# Substitutions in a minibinder against a thioredoxin-like protein

The target is the thioredoxin-like protein in the BshC interaction network.

Target sequence: MKEITTDQEWHDLFKQSDDGPVLLLKHSTTCPISAEAYDEFQSFINSSNENAHTYAMVKVIESRPVSNLISEELGVKHESPQLFILDKKQVKWVDSHFSITKKKIEKALA

Starting binder sequence: SRLVRLWYRLKSMLIRGYKNGASQNTLEDIIDELDAVTRMIRAAGDTGVPQADYDRVDAIKRRVQ

Predicted starting complex, target first:
């Protein structure tokens, strides 16, 4: 999973959603809920072909301007943790907090 | 309840972070998490957090924001 830290990396990621699903996690490095969601997302990646989709993360404390830009440009209220599936520059699926599980990610991509 | 225990853990993190001069980004993230857990507690109809504790957190949030 690739960490993004700049507006340009975010825009490149958004454009890449035209070429296949992009999974982007908003991650808080201090939050226990986010640590659990991170583990669920990594478990999903490990059980899938790691080249099947684009897998990315943004740290909401360390890269807060990018985190805010994502909320502004997608028109989705900021949550942390929050996981997006982007496809063709659209939010195909979004979920937050304890709802982010490997099973739900699998279902959202089926 | 699990949500009430988490709420008090986040409150403790906010108070300590505020007193110890944590960065604005860190304090704002804790507040976002507290607000989310508050919404979950209220949606569940859980009365385990007294209004006085909500009021104290709100006072700190106003100082941060």
């Amino acid at each position: 999973m690739k960490e993004i830290t700049t507006d340009q990396e975010w825009h490149d990621l958004f454009k890449q959603s035209d070429d296949g699903p992009v999974l982007l996690l908003k991650h808080s490095t201090t939050c226990p809920i986010s640590a659990e969601a991170y583990d669920e997302f990594q478990s999903f990646i490990n059980s899938s072909n790691e080249n099947a989709h684009t897998y990315a993360m943004v740290k909401v404390i360390e890269s807060r301007p990018v985190s805010n830009l994502i909320s502004e440009e997608l028109g989705v209220k900021h949550e942390s943790p929050q996981l997006f599936i982007l496809d063709k520059k659209q939010v195909k699926w979004v979920d937050s907090h304890f709802s982010i599980t490997k099973k739900k990610i699998e279902k959202a991509l089926a | 309840s699990r949500l009430v225990r988490l709420w008090y853990r986040l409150k403790s993190m906010l108070i300590r972070g505020y007193k110890n001069g944590a960065s604005q980004n860190t304090l704002e993230d804790i507040i976002d998490e507290l607000d989310a857990v508050t919404r979950m507690i209220r949606a569940a109809g859980d009365t385990g957090v007294p209004q006085a504790d909500y009021d104290r957190v709100d006072a700190i949030k106003r100082r941060v924001q």

All structures and binding effects here are computed predictions, and none comes from experiment.

## 1. M to A at position 40

With M to A at position 40, the binder is predicted to hold the target far more tightly than the starting design does. M40, in the binder's second helix, has no stable partner, whereas A40 rests against target F98. The small methyl group probably lets the helix approach the aromatic ring where methionine is too bulky. This variant becomes the template, the design on which further substitutions are made.

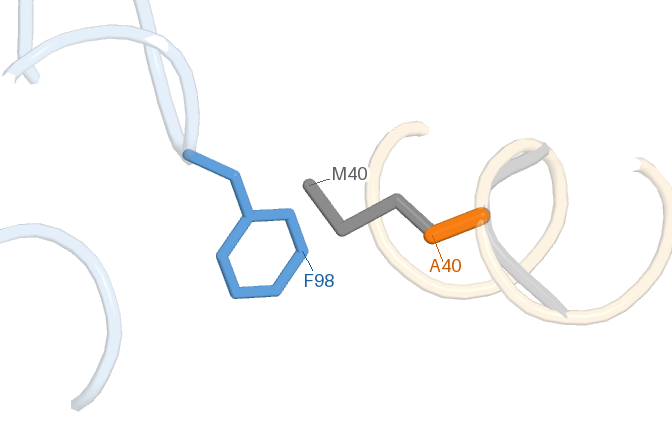
M to A at position 40, with the old binder overlaid on the new pose, the old side chain gray, the new one orange and target F98 blue. Only one of the repeated predictions is pictured each time, with dashes for its possible hydrogen bonds; the text goes by what most predictions agree on, which may be fewer bonds.

## 2. N to D at position 25

With N to D at position 25, the modelled association seems to deteriorate. Binder N25, in helix 2, lies against target R64, and D25 keeps that contact while adding a salt bridge. The contacts do not explain the loss, but they show that a new charge pair need not help. The template keeps N25.

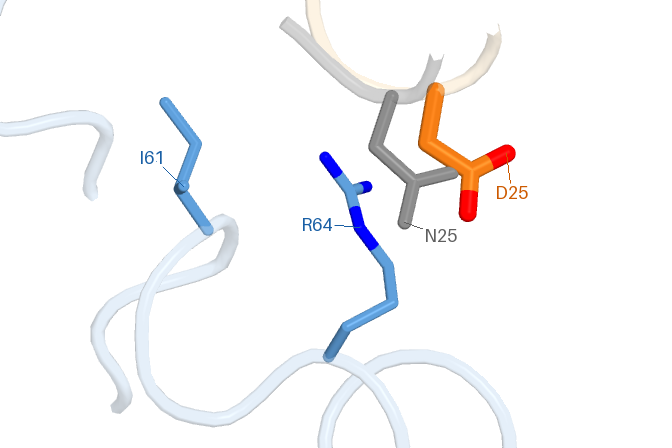
N to D at position 25, with target I61 and R64.

## 3. A to S at position 36

For A to S at position 36, the prediction is strongly unfavorable. Binder A36, in helix 2, sits against target H97, and the serine variant cannot be placed reliably on the target. A hydroxyl may be hard to accommodate in a close contact suited to a methyl group. A36 stays.

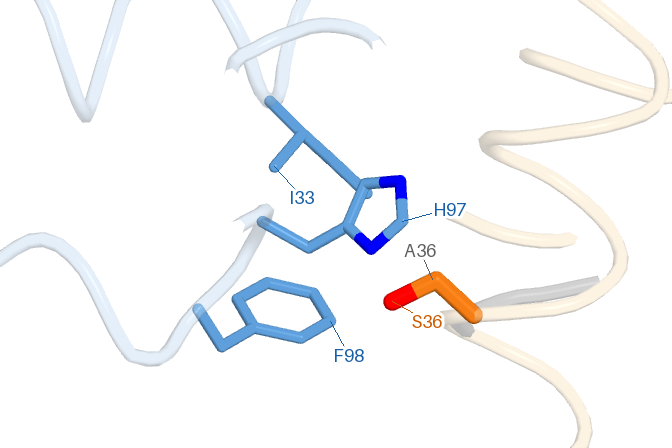
A to S at position 36, overlaid on the template's pose, with target I33, H97 and F98.

## 4. E to D at position 28

Once E to D at position 28 is introduced, the binder is expected to bind much more loosely. In the template, E28 of helix 2 only grazes target R64, yet the variant has no dependable bound arrangement. So light a contact hardly explains this, though aspartate's weaker tendency to form helices may contribute. The template is unchanged.

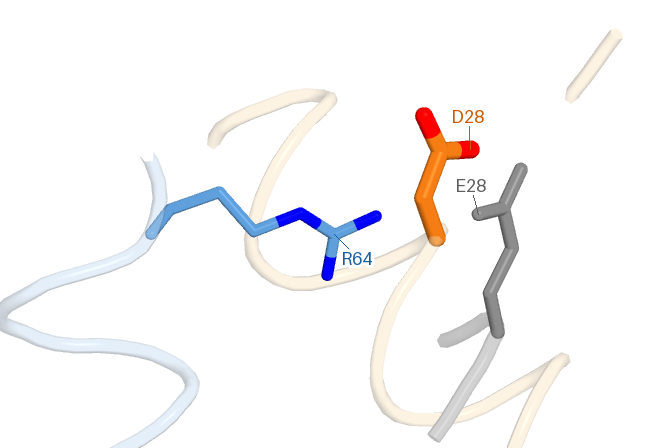
E to D at position 28, with target R64.

## 5. R to L at position 9

With R to L at position 9, the computed association deteriorates sharply. Binder R9, in helix 1, lies along target P32, while the variant's position on the target is uncertain. Leucine could in principle pack against proline, so the missing property may be arginine's reach or charge. R9 is retained.

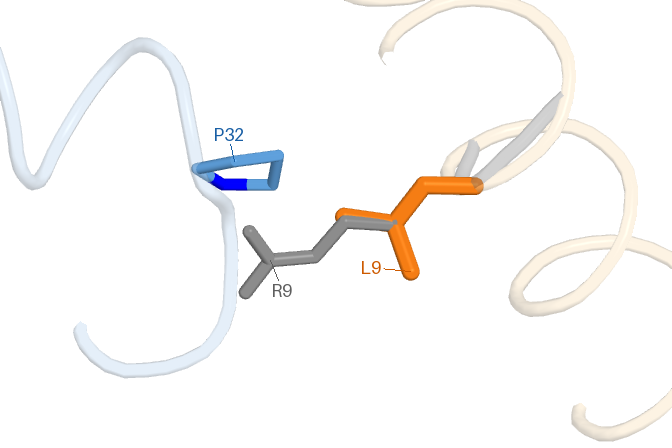
R to L at position 9, overlaid on the template's pose, with target P32.

## 6. Substitutions at positions 2, 6 and 37

R to A at position 2, L to Y at position 6 and V to W at position 37 are evaluated together, and the predicted effect is very unfavorable. In the template's first helix, R2 forms a salt bridge with target E36, and L6 touches target P32 and F98. Binder V37, in helix 2, meets target I33 and F98.

No convincing complex emerges for the variant. The large rings may crowd this hydrophobic patch, and alanine cannot form the salt bridge, but these effects cannot be separated. None of the substitutions is kept.

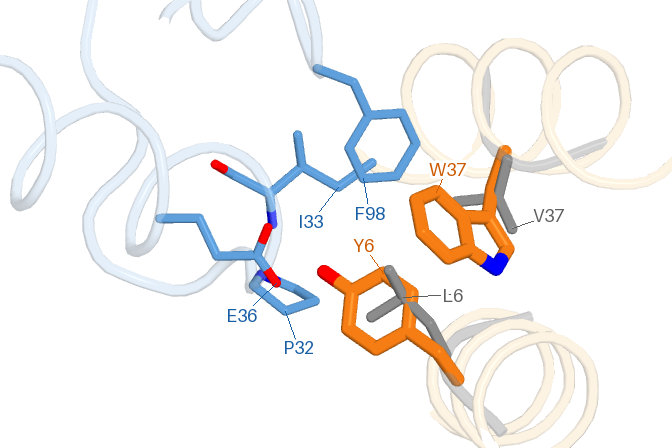
L to Y at position 6 and V to W at position 37, overlaid on the template's pose, with target P32, I33, E36 and F98.

## 7. Substitutions at positions 6, 25 and 32

After L to I at position 6, N to D at position 25 and D to I at position 32, predicted binding is far looser. Binder D32, in helix 2, lies against target H97 and the like-charged E79, and hydrogen bonds to H97 and the target's S80 backbone. Isoleucine loses those bonds and only brushes this region.

Binder I6 keeps target F98 but loses P32, and binder D25 adds a salt bridge to target R64. Elsewhere, binder M13 gains target T30, while binder V37 loses target I33. The lost hydrogen bonds are a plausible cause, although this variant does not isolate them. The template stands.

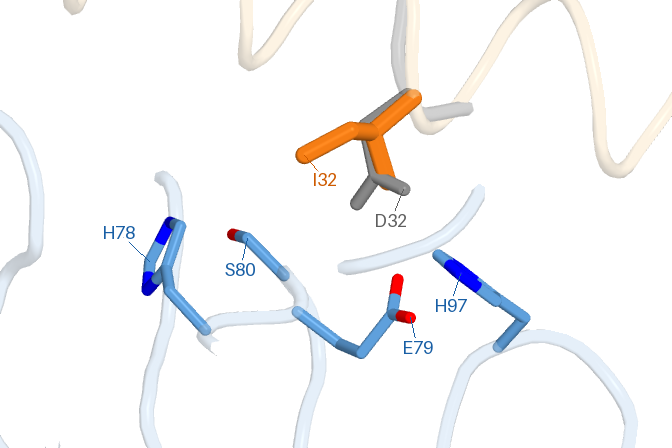
D to I at position 32, with target H78, E79, S80 and H97.

## 8. R to N at position 2

With R to N at position 2, the modelled association seems much weaker. Binder R2 pairs with target E36, and the variant finds no well-defined placement. Asparagine is short and neutral, which suggests that the salt bridge helps anchor the start of helix 1. R2 remains.

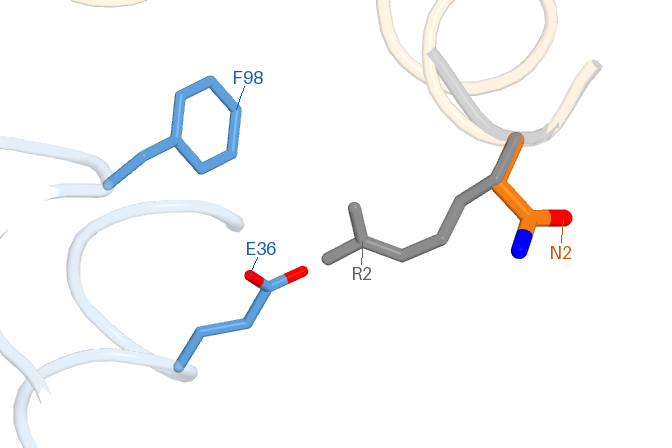
R to N at position 2, overlaid on the template's pose, with target E36 and F98.

## 9. E to L at position 33

The computed call on E to L at position 33 is strongly unfavorable. Binder E33, in helix 2, nestles among target C31, I33 and P81 and hydrogen bonds to the backbone of target I33 and S34. Backbone NH groups near the start of a helix are natural partners for a carboxylate. Leucine cannot accept such bonds, which may be why the variant has no trustworthy pose. E33 stays.

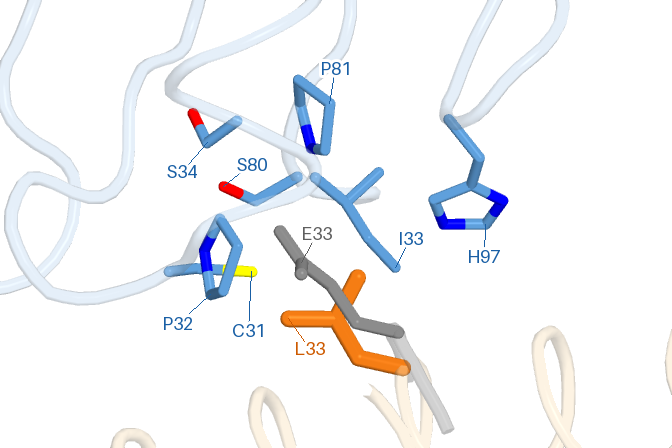
E to L at position 33, with target C31, I33, S34, P81 and their neighbors.

## 10. D to Y at position 46

Once D to Y at position 46 is made, the binder is predicted to bind more loosely. This position lies in a binder loop, and neither residue keeps in contact with the target, so the interface offers no explanation. The template keeps D46.

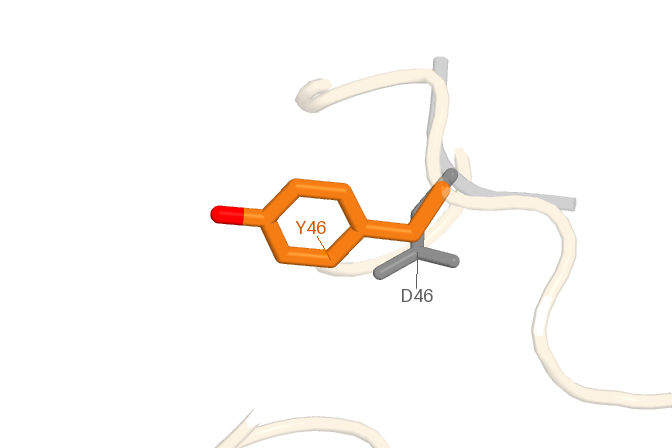
D to Y at position 46, with no target residue near enough to show.

## 11. Substitutions at positions 6, 9 and 39

With L to P at position 6, R to Y at position 9 and R to K at position 39, the predicted association worsens greatly. In the template, L6 meets target P32 and F98, R9 also meets P32, and R39 of helix 2 skims target H97. The variant's binding mode is unresolved. Proline may disrupt helix 1, though the other substitutions could share responsibility. All are dropped.

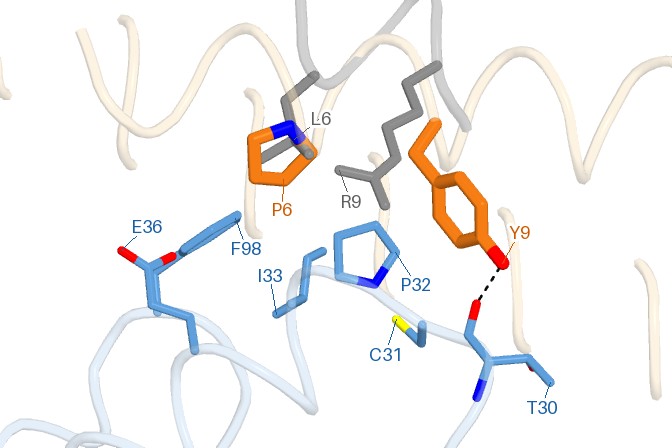
L to P at position 6 and R to Y at position 9, with target T30 through I33, E36 and F98.

## 12. Substitutions at positions 6, 25 and 37

L to I at position 6, N to D at position 25 and V to A at position 37 are evaluated together, and the prediction is favorable. Binder I6 reaches target I33 as well as P32 and F98, while the smaller A37 retains only faint contact with I33 and F98. Binder D25 lies against target R64, here without a salt bridge. Binder L10 gains target I33, and binder M13 shifts from target P32 to T30.

Less bulk on helix 2 may let helix 1 settle over the hydrophobic patch. Variant 7 shares the substitutions at positions 6 and 25, so keeping D32, shrinking V37 or both must account for the difference between them. The whole set enters the template.

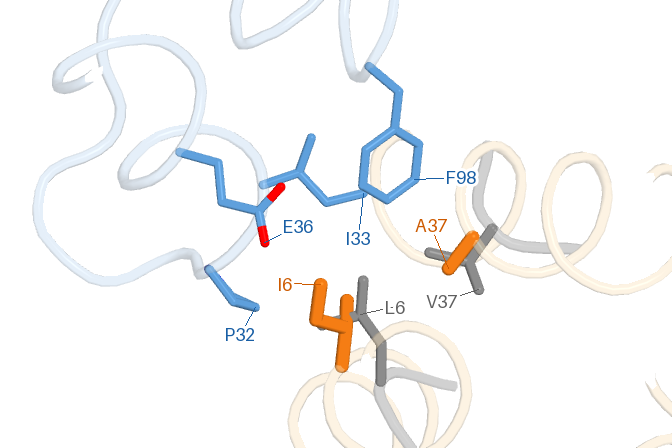
L to I at position 6 and V to A at position 37, with target P32, I33, E36 and F98.

## 13. R to K at position 9

After R to K at position 9, the binder is expected to bind about as before. K9 preserves the contact with target P32 but lacks R9's hydrogen bond to the target's T30 backbone. Together with variant 5, this suggests that a long, positive side chain matters more than that bond. The template keeps R9.

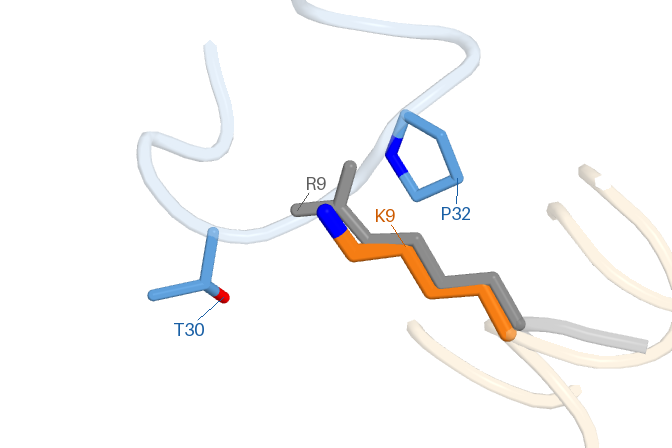
R to K at position 9, with target T30 and P32.

## 14. E to Q at position 33

With E to Q at position 33, the computed association seems to decline. Binder Q33 still fits among target C31, I33 and P81, but it touches target S80 and bonds to that backbone instead of those of I33 and S34. Since the shape hardly changes, the carboxylate and its hydrogen bonds are probably what count. E33 is retained.

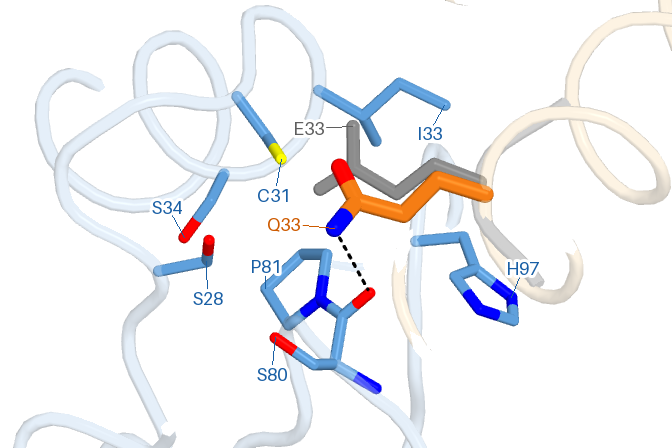
E to Q at position 33, with target residues including C31, I33, S34, S80 and P81.

## 15. D to H at position 29

For D to H at position 29, the modelled effect is highly unfavorable. Binder D29, in helix 2, makes a salt bridge with target R64 and a hydrogen bond with target H78. H29 instead bonds to target S28 and leans on S28, C31 and S80. Binder E33 gains a bond to target S34, but binder M13 and D32 lose target T30 and E79, respectively. The new contacts apparently cannot replace a well-placed acid, and D29 stays.

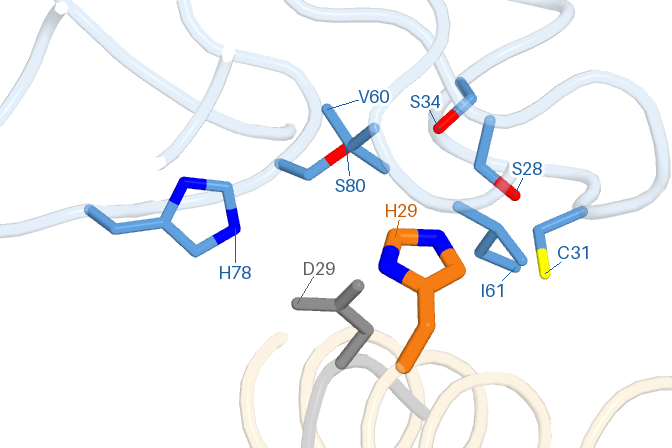
D to H at position 29, with target residues including S28, C31, H78 and S80.

## 16. E to F at position 33

Once E to F at position 33 is introduced, predicted binding is much looser. The ring touches target S28, C31 and S80, but glutamate's bonds to the target backbone are gone. Binder I6, M13 and D32 also lose target I33, C31 and E79, respectively. As with leucine, hydrophobic bulk seems a poor replacement for the carboxylate. The template is unchanged.

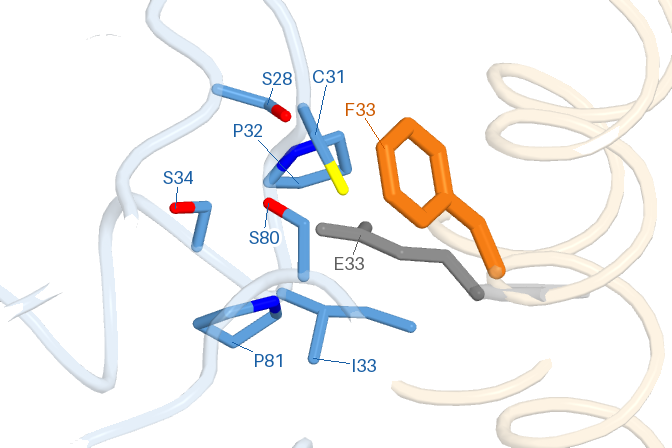
E to F at position 33, with target S28, C31 through S34, S80 and P81.

## 17. T to L at position 26

With T to L at position 26, the modelled association seems to improve. Binder T26, in helix 2, makes only glancing contact with target I61 and R64, whereas L26 sits against I61. The longer nonpolar side chain probably covers that isoleucine better, and leucine also suits a helix. This substitution is kept.

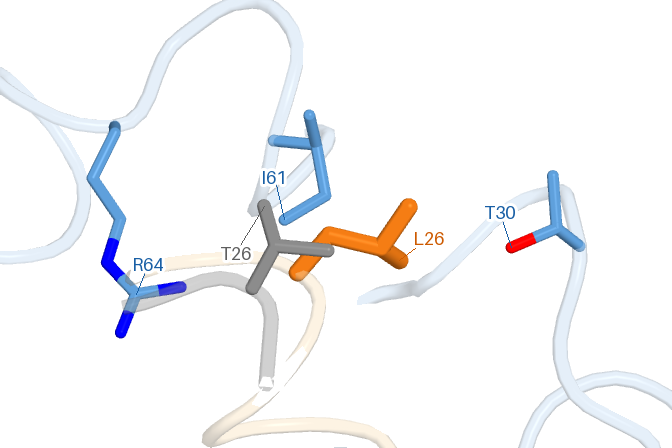
T to L at position 26, with target T30, I61 and R64.

## What the target wants from a binder

Variant 17 ranks highest, far above the starting design, and its interface is predicted with confidence. It differs from the start in carrying I6, D25, L26, A37 and A40.

Final binder sequence: SRLVRIWYRLKSMLIRGYKNGASQDLLEDIIDELDAATRAIRAAGDTGVPQADYDRVDAIKRRVQ

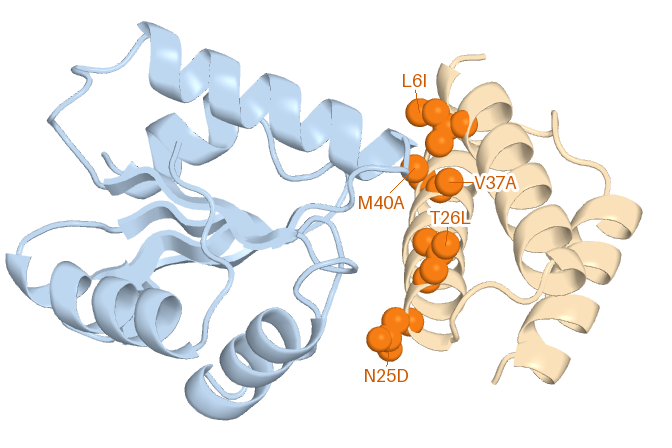
The final complex, with the target pale blue, the binder pale orange and the side chains that differ from the start as orange spheres.

The predictions favor acidic residues along binder helix 2: E33 for the backbone of target I33 and S34, and D29 for target R64 and H78. Binder D32, bonded to target S80 and H97, probably belongs with them, though it is never changed alone. In helix 1, they favor R2 opposite target E36 and arginine or lysine at position 9 beside target P32.

Around these polar contacts, the predictions favor nonpolar side chains sized to the space available. Binder A36 and A40 suit target H97 and F98, binder L26 suits target I61, and binder I6 covers target P32, I33 and F98. I6, D25 and A37 are supported only as a set, and D25 alone is unfavorable.

The predictions argue against removing the charge at binder positions 2, 9, 29 or 33, placing serine at 36 or methionine at 40, and exchanging E28 for aspartate or D46 for tyrosine. Proline at position 6 and large rings at 6 and 37 also look best avoided, although that evidence comes only from combined substitutions.